# Designing a nanobody against a Flavobacterium DUF4296 protein

The target was a DUF4296 domain-containing protein from Flavobacterium. The site on it was mostly helical and mixed hydrophobic side chains with charged ones. The binder was a 126-residue nanobody (VHH), numbered sequentially along its chain. All structures and binding outcomes here were computed, and none was measured.

Target sequence: MKKGILLIAVLFVSWSCKKELVSKPEGLIDSEKMMAIMYDLSLLDALKYETISLKDSIKIDPSGYVFKKYQIDSLQFAQSNSYYAANYIVYKEMHDAVIKRLEDKKQVVDSLSRGN

Starting nanobody: QVQLQESGGGLVQAGGSLRLSCAASGSIDMSGLAGWYRQAPGKEREFVAGIFGDLILGYADSVKGRFTISRDNAKNTVYLQMNSLKPEDTAVYYCAVDAPYFSSSRRSPLGGFDYWGQGTQVTVSS

Each mutant was made from, and compared with, the best design so far, called the parent sequence.

## 1. P100E, F102E, G112K

With these CDR3 swaps, the binder ended up with far worse predicted binding. In the parent sequence, Pro100 lay against the target's Tyr39, Phe102 nestled among its Met35, Ala36, Tyr39, Val98 and Arg101, and Gly112 made a backbone hydrogen bond to its Lys105. The mutant could not be placed reliably. Putting charges on a largely hydrophobic patch was probably costly, though no single swap could be blamed.

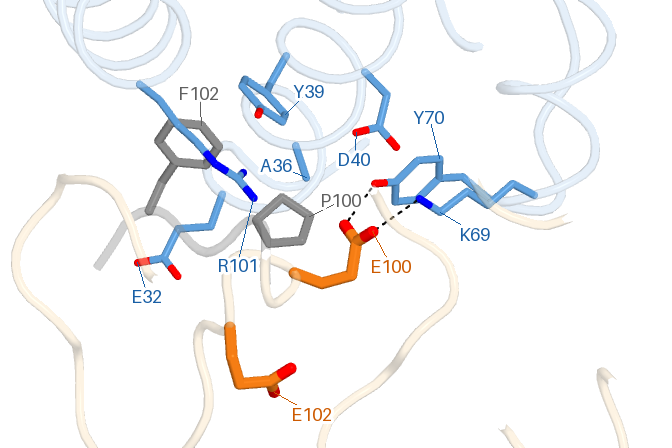
P100E and F102E near the target's Ala36, Tyr39 and Arg101, with old side chains gray, new ones orange and target residues blue. Each close-up shows one of several predicted models, with close polar atoms joined by dashes; a bond that most other predictions lack is treated as absent in the text.

## 2. L33Q, G58A, Y101F

These substitutions sharply reduced predicted affinity, and no dependable pose emerged. The binder's Leu33, in CDR1, had rested on the target's Leu43 and Lys105, whereas Gly58 and Tyr101 had only grazed the surface. Replacing that leucine with polar glutamine was a plausible cause, but it was not tested alone.

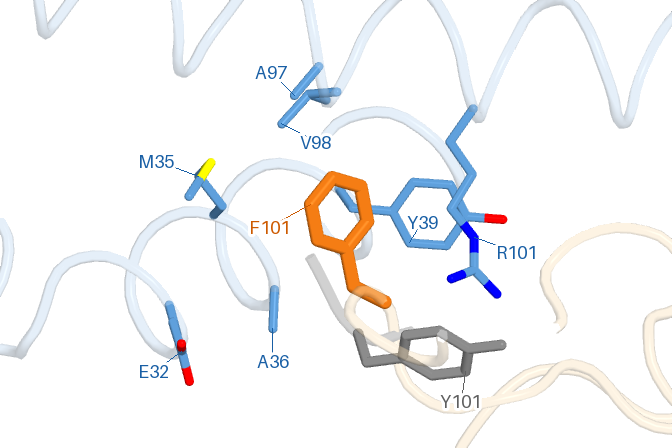
Y101F with the target's Glu32, Met35, Tyr39 and Arg101.

## 3. D29N

The D29N change seemed to do nothing to predicted binding, and it was not kept. Asp29 in CDR1 had brushed the target's Lys69. Asparagine made no lasting contact, while the binder's Ser31 gained a backbone hydrogen bond to that lysine. The charge at this edge position appeared dispensable.

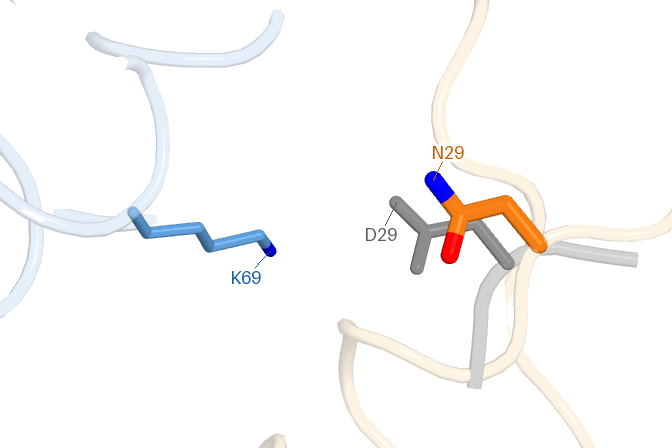
D29N beside the target's Lys69.

## 4. P100D, R107Y, F113W

This mutant's predicted affinity was lower than that of the parent sequence. In CDR3, Asp100 lost proline's contact with the target's Tyr39, and Tyr107 could not replace arginine's salt bridge to its Asp104. Trp113 still lay on the target's Val108, as phenylalanine had, so the lost contacts were the likelier explanation.

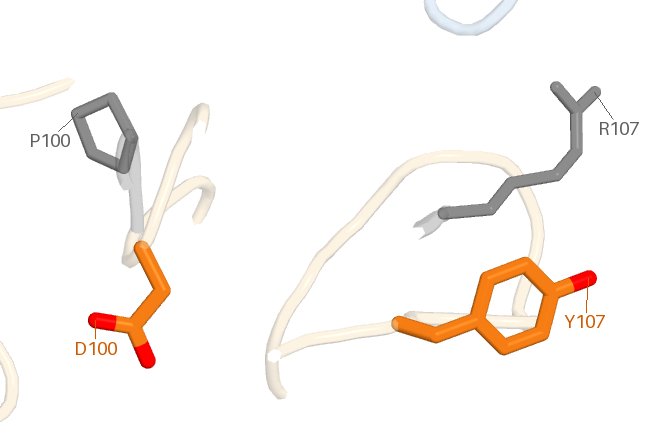
P100D and R107Y, with the old binder laid onto the new pose and no target residue close enough to draw.

## 5. Y59L, D98V

As for Y59L with D98V, the binder was predicted to bind far worse and had no trustworthy pose. Tyr59 in CDR2 had scarcely reached the target's Gly115. Asp98 in CDR3, however, had hydrogen-bonded to the target's Tyr39 and formed salt bridges with its Arg101 and Lys105. Valine can do neither, which made D98V the stronger suspect.

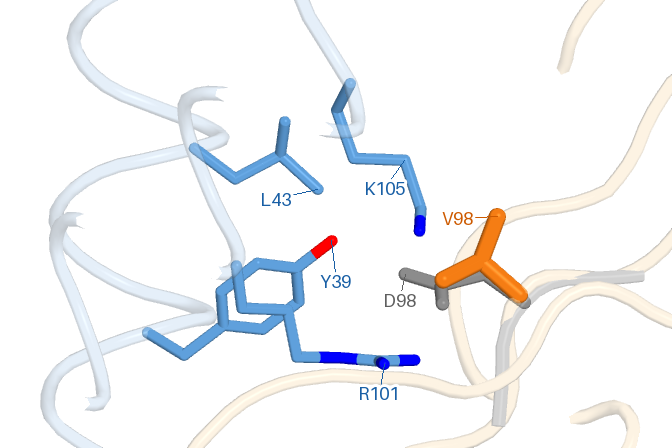
D98V near the target's Tyr39, Arg101 and Lys105, with the mutant laid onto the earlier design's pose.

## 6. L33V, I56V

These two substitutions reduced computed affinity. The binder's Val33 kept the contact with the target's Leu43 but no longer reached Lys105, and position 56 in CDR2 had no stable contact before or after. The pose shifted, costing framework Phe47 its contact with the target's Ser111 and Leu57 its contact with Leu112. Valine may have been too short at position 33.

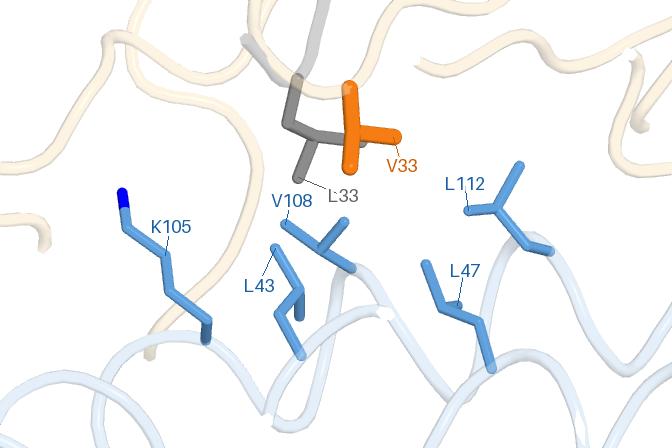
L33V with the target's Leu43, Leu47 and Lys105.

## 7. L57F, Y101R, F113S

Together these changes seemed to hurt predicted binding. Leu57 in CDR2 had sat against the target's Leu47 and Leu112, but in the shifted pose phenylalanine only skimmed its Thr51, Ile52 and Ser53. The binder's new Arg101 held no contact, and Ser113 traded packing on the target's Val108 for a backbone hydrogen bond to the target's Arg101. New hydrogen bonds apparently did not repay the lost hydrophobic contact.

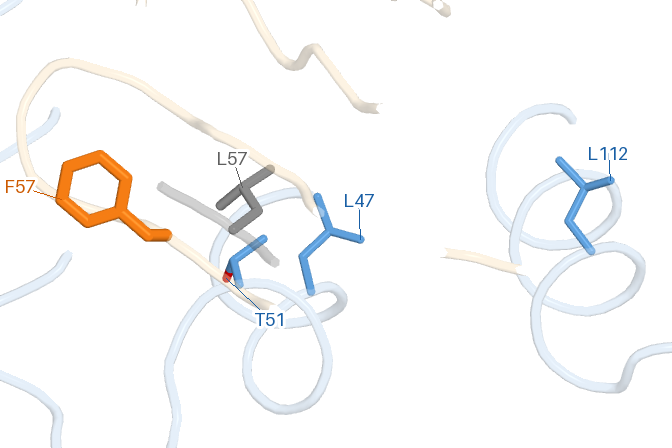
L57F with the target's Leu47, Thr51 and Leu112.

## 8. L33Y

The L33Y mutant's modelled affinity fell below that of the parent sequence. Tyrosine lay on the target's Leu47 instead of Leu43 and Lys105. The binder shifted, and its Phe102 came away from the target's Met35 and Arg101. This single swap suggested that the ring fitted leucine's space poorly.

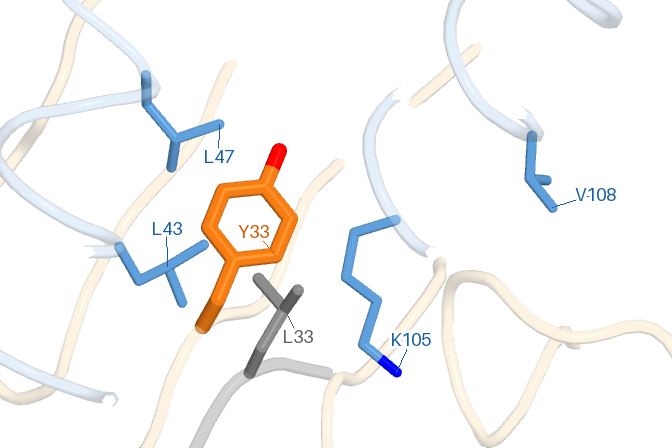
L33Y with the target's Leu43, Leu47 and Lys105.

## 9. F52L, Y101A, G112N

With these swaps, the binder was expected to bind about as well as before, so the parent sequence stayed. Phe52 in CDR2 had covered the target's Asp40, Leu43, Leu44 and Tyr65. Leucine kept Asp40 and Leu44 and made a backbone hydrogen bond to Tyr65. Ala101 remained marginal, and Asn112 preserved the backbone bond to the target's Lys105, an interaction that needs no particular side chain.

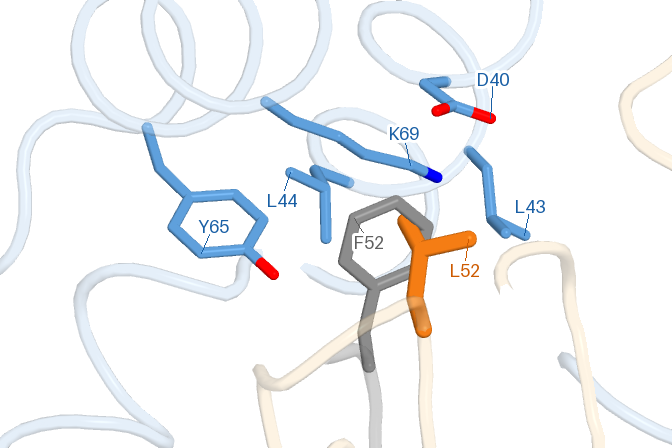
F52L among the target's Asp40, Leu43, Leu44 and Tyr65.

## 10. F52S, G112N, F113Y

These substitutions greatly reduced predicted affinity and left the pose uncertain. Asn112 had been tolerated in mutant 9, which pointed to the other swaps. Small, polar serine probably could not cover the target's Leu43 and Leu44 as Phe52 had, although the hydroxyl added at position 113, beside the target's Val108, may also have mattered.

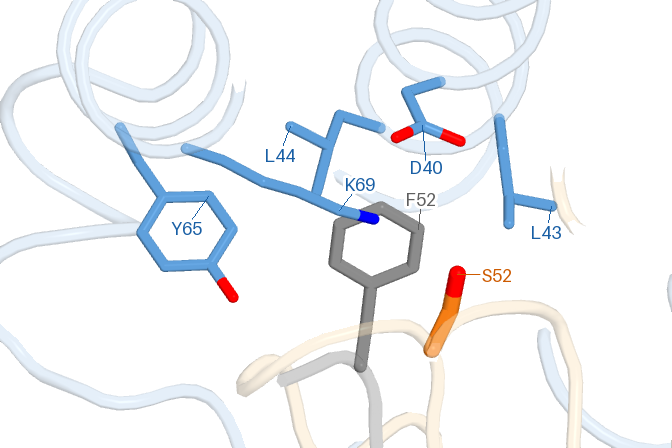
F52S among the target's Asp40, Leu43, Leu44 and Tyr65.

## 11. L55E

The L55E change seemed to hurt badly in the prediction, which gave no reliable pose. Leu55 in CDR2 had leaned on the ring of the target's Tyr65. Glutamate is costly to remove from water, so this lone swap suggested that the spot needed a nonpolar side chain.

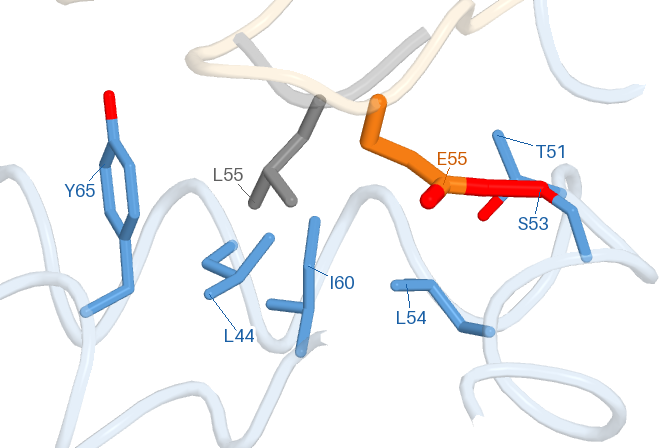
L55E near the target's Leu44, Leu54, Ile60 and Tyr65.

## 12. L57R, P100T, G111Q

This mutant's predicted affinity was about the same as that of the parent sequence, and it was not adopted. Arg57 exchanged leucine's packing for a hydrogen bond between its backbone and that of the target's Asn116. Thr100 left the target's Tyr39, and Gln111, like the glycine before it, made only glancing contact. In the shifted pose, the binder's Phe47 met the target's Gln107 and Val108, and Ile56 met its Leu112, perhaps offsetting the losses.

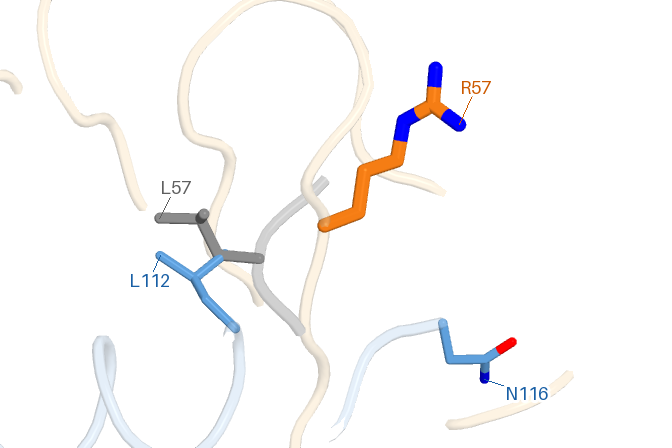
L57R near the target's Leu112 and Asn116, with the old binder laid onto the new pose.

## 13. F52L, L110G

As for F52L with L110G, the binder ended up with better predicted binding, and this became the parent sequence. Leu52 again touched the target's Asp40 and Leu44 and made a backbone hydrogen bond to Tyr65. The binder's Leu55 gained a backbone bond to Tyr65 too, and Leu57 reached the target's Tyr49. Position 110 in CDR3 had no lasting contact in either form. Since F52L had also appeared in the neutral mutant 9, it could not be credited alone.

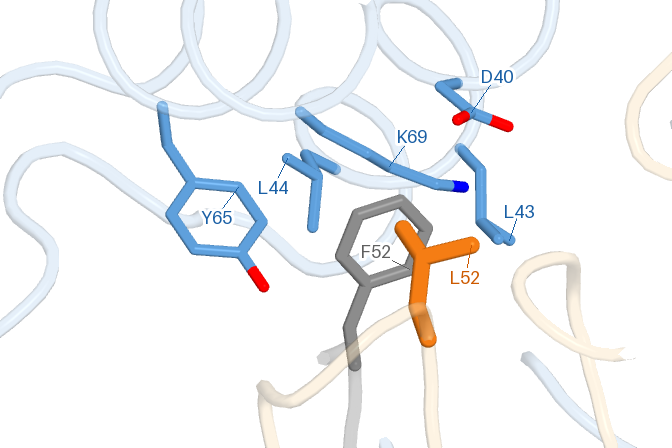
F52L with the target's Asp40, Leu44, Tyr65 and Lys69.

## 14. A99D

The A99D substitution enhanced predicted affinity and was carried forward. Asp99 in CDR3 kept alanine's backbone hydrogen bond to the target's Arg101. Further along the loop, the binder's Tyr101 settled against the target's Glu32, and Phe102 and Ser103 gained backbone bonds to it. A negative charge near the arginine may have helped seat the loop, although no new salt bridge appeared.

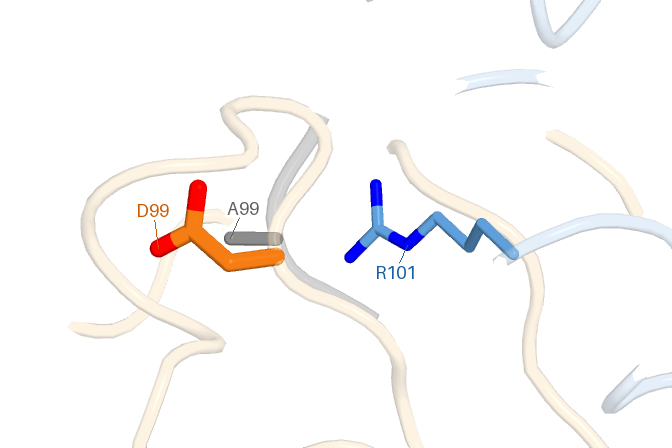
A99D beside the target's Arg101.

## 15. Y101R, S105N

These CDR3 changes seemed to hurt modelled binding. The binder's Tyr101 had by now been resting on the target's Glu32, Lys33 and Ala36, and arginine gave this up for a backbone hydrogen bond to the target's Arg101. Asn105 lost serine's faint contact with that same residue, while the binder's Arg106 came close to it. Lost ring packing and charge repulsion could both have contributed.

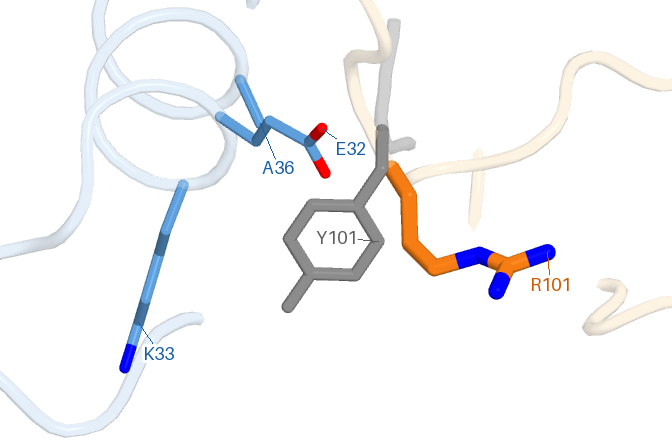
Y101R with the target's Glu32, Lys33 and Ala36.

## 16. M30S, S103G, R106K

This mutant's predicted affinity was higher, and it replaced the parent sequence. Positions 30 in CDR1 and 106 in CDR3 had no stable target contact before or after, and Gly103 lost serine's backbone bond to the target's Glu32. Elsewhere, framework Arg45 and Phe47 engaged the target's Gln107, and Tyr101 reached its Tyr70. Contacts at the swapped positions did not explain the gain.

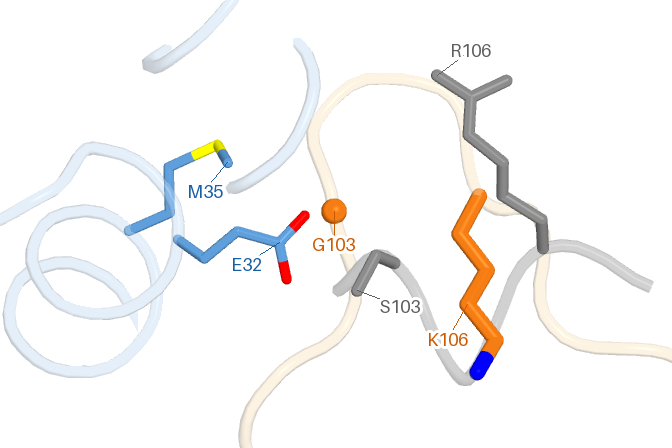
S103G and R106K with the target's Glu32 and Met35.

## 17. S31D, Y101Q

With these swaps, the binder ended up with far worse predicted binding and was set aside. Asp31 in CDR1 kept serine's backbone hydrogen bond to the target's Lys69 and also packed against it. Gln101 gave up tyrosine's contacts with the target's Lys33, Ala36 and Tyr70 for a backbone bond to its Arg101. As in mutant 15, losing the ring was a likely cause, though it was not isolated.

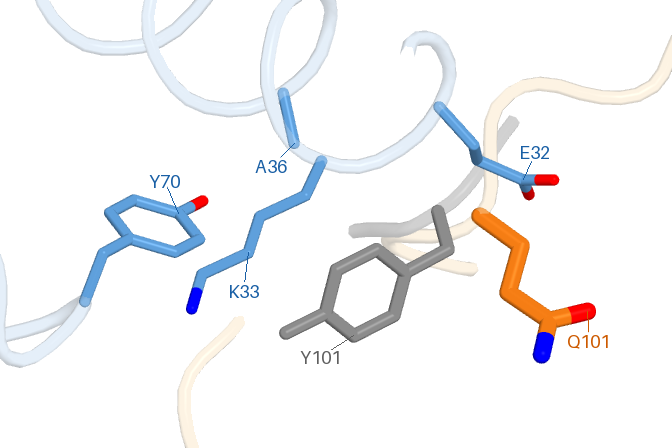
Y101Q with the target's Lys33, Ala36 and Tyr70.

## The final design

Mutant 16 was the best overall, carrying M30S, F52L, A99D, S103G, R106K and L110G. It was predicted to bind far better than the starting nanobody, and its interface was modelled with confidence.

Final nanobody: QVQLQESGGGLVQAGGSLRLSCAASGSIDSSGLAGWYRQAPGKEREFVAGILGDLILGYADSVKGRFTISRDNAKNTVYLQMNSLKPEDTAVYYCAVDDPYFGSSKRSPGGGFDYWGQGTQVTVSS

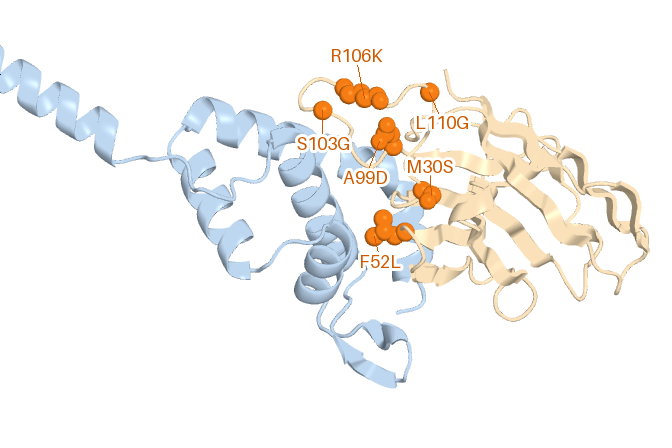
The final complex, with the target pale blue, the binder pale orange and side chains that differ from the start as orange spheres.

## What the target wanted from a binder

The predictions favored nonpolar side chains over the target's Leu43, Leu44, Leu47 and Tyr65. Single swaps supported leucine at binder positions 33 and 55, while position 52 accepted leucine or phenylalanine. Leu57 also packed here, but appeared replaceable when the pose shifted.

In CDR3, the predictions favored acidic residues near the target's Arg101 and Lys105: Asp98 and Asp114 formed salt bridges, and Asp99 helped on its own. Aromatic rings carried much of the rest, with Phe102 on the target's Met35, Tyr39 and Val98, Phe113 on its Val108, and framework Phe47 on its Val108 and Leu112. The binder's Tyr101 seemed to matter once it had settled against the target.

The swaps to avoid, by these predictions, were glutamate at binder position 55 and tyrosine at 33. Evidence from combined swaps also argued against glutamine or valine at 33, serine at 52, removing the charge at 98, acidic residues at 100 or 102, and arginine or glutamine at 101.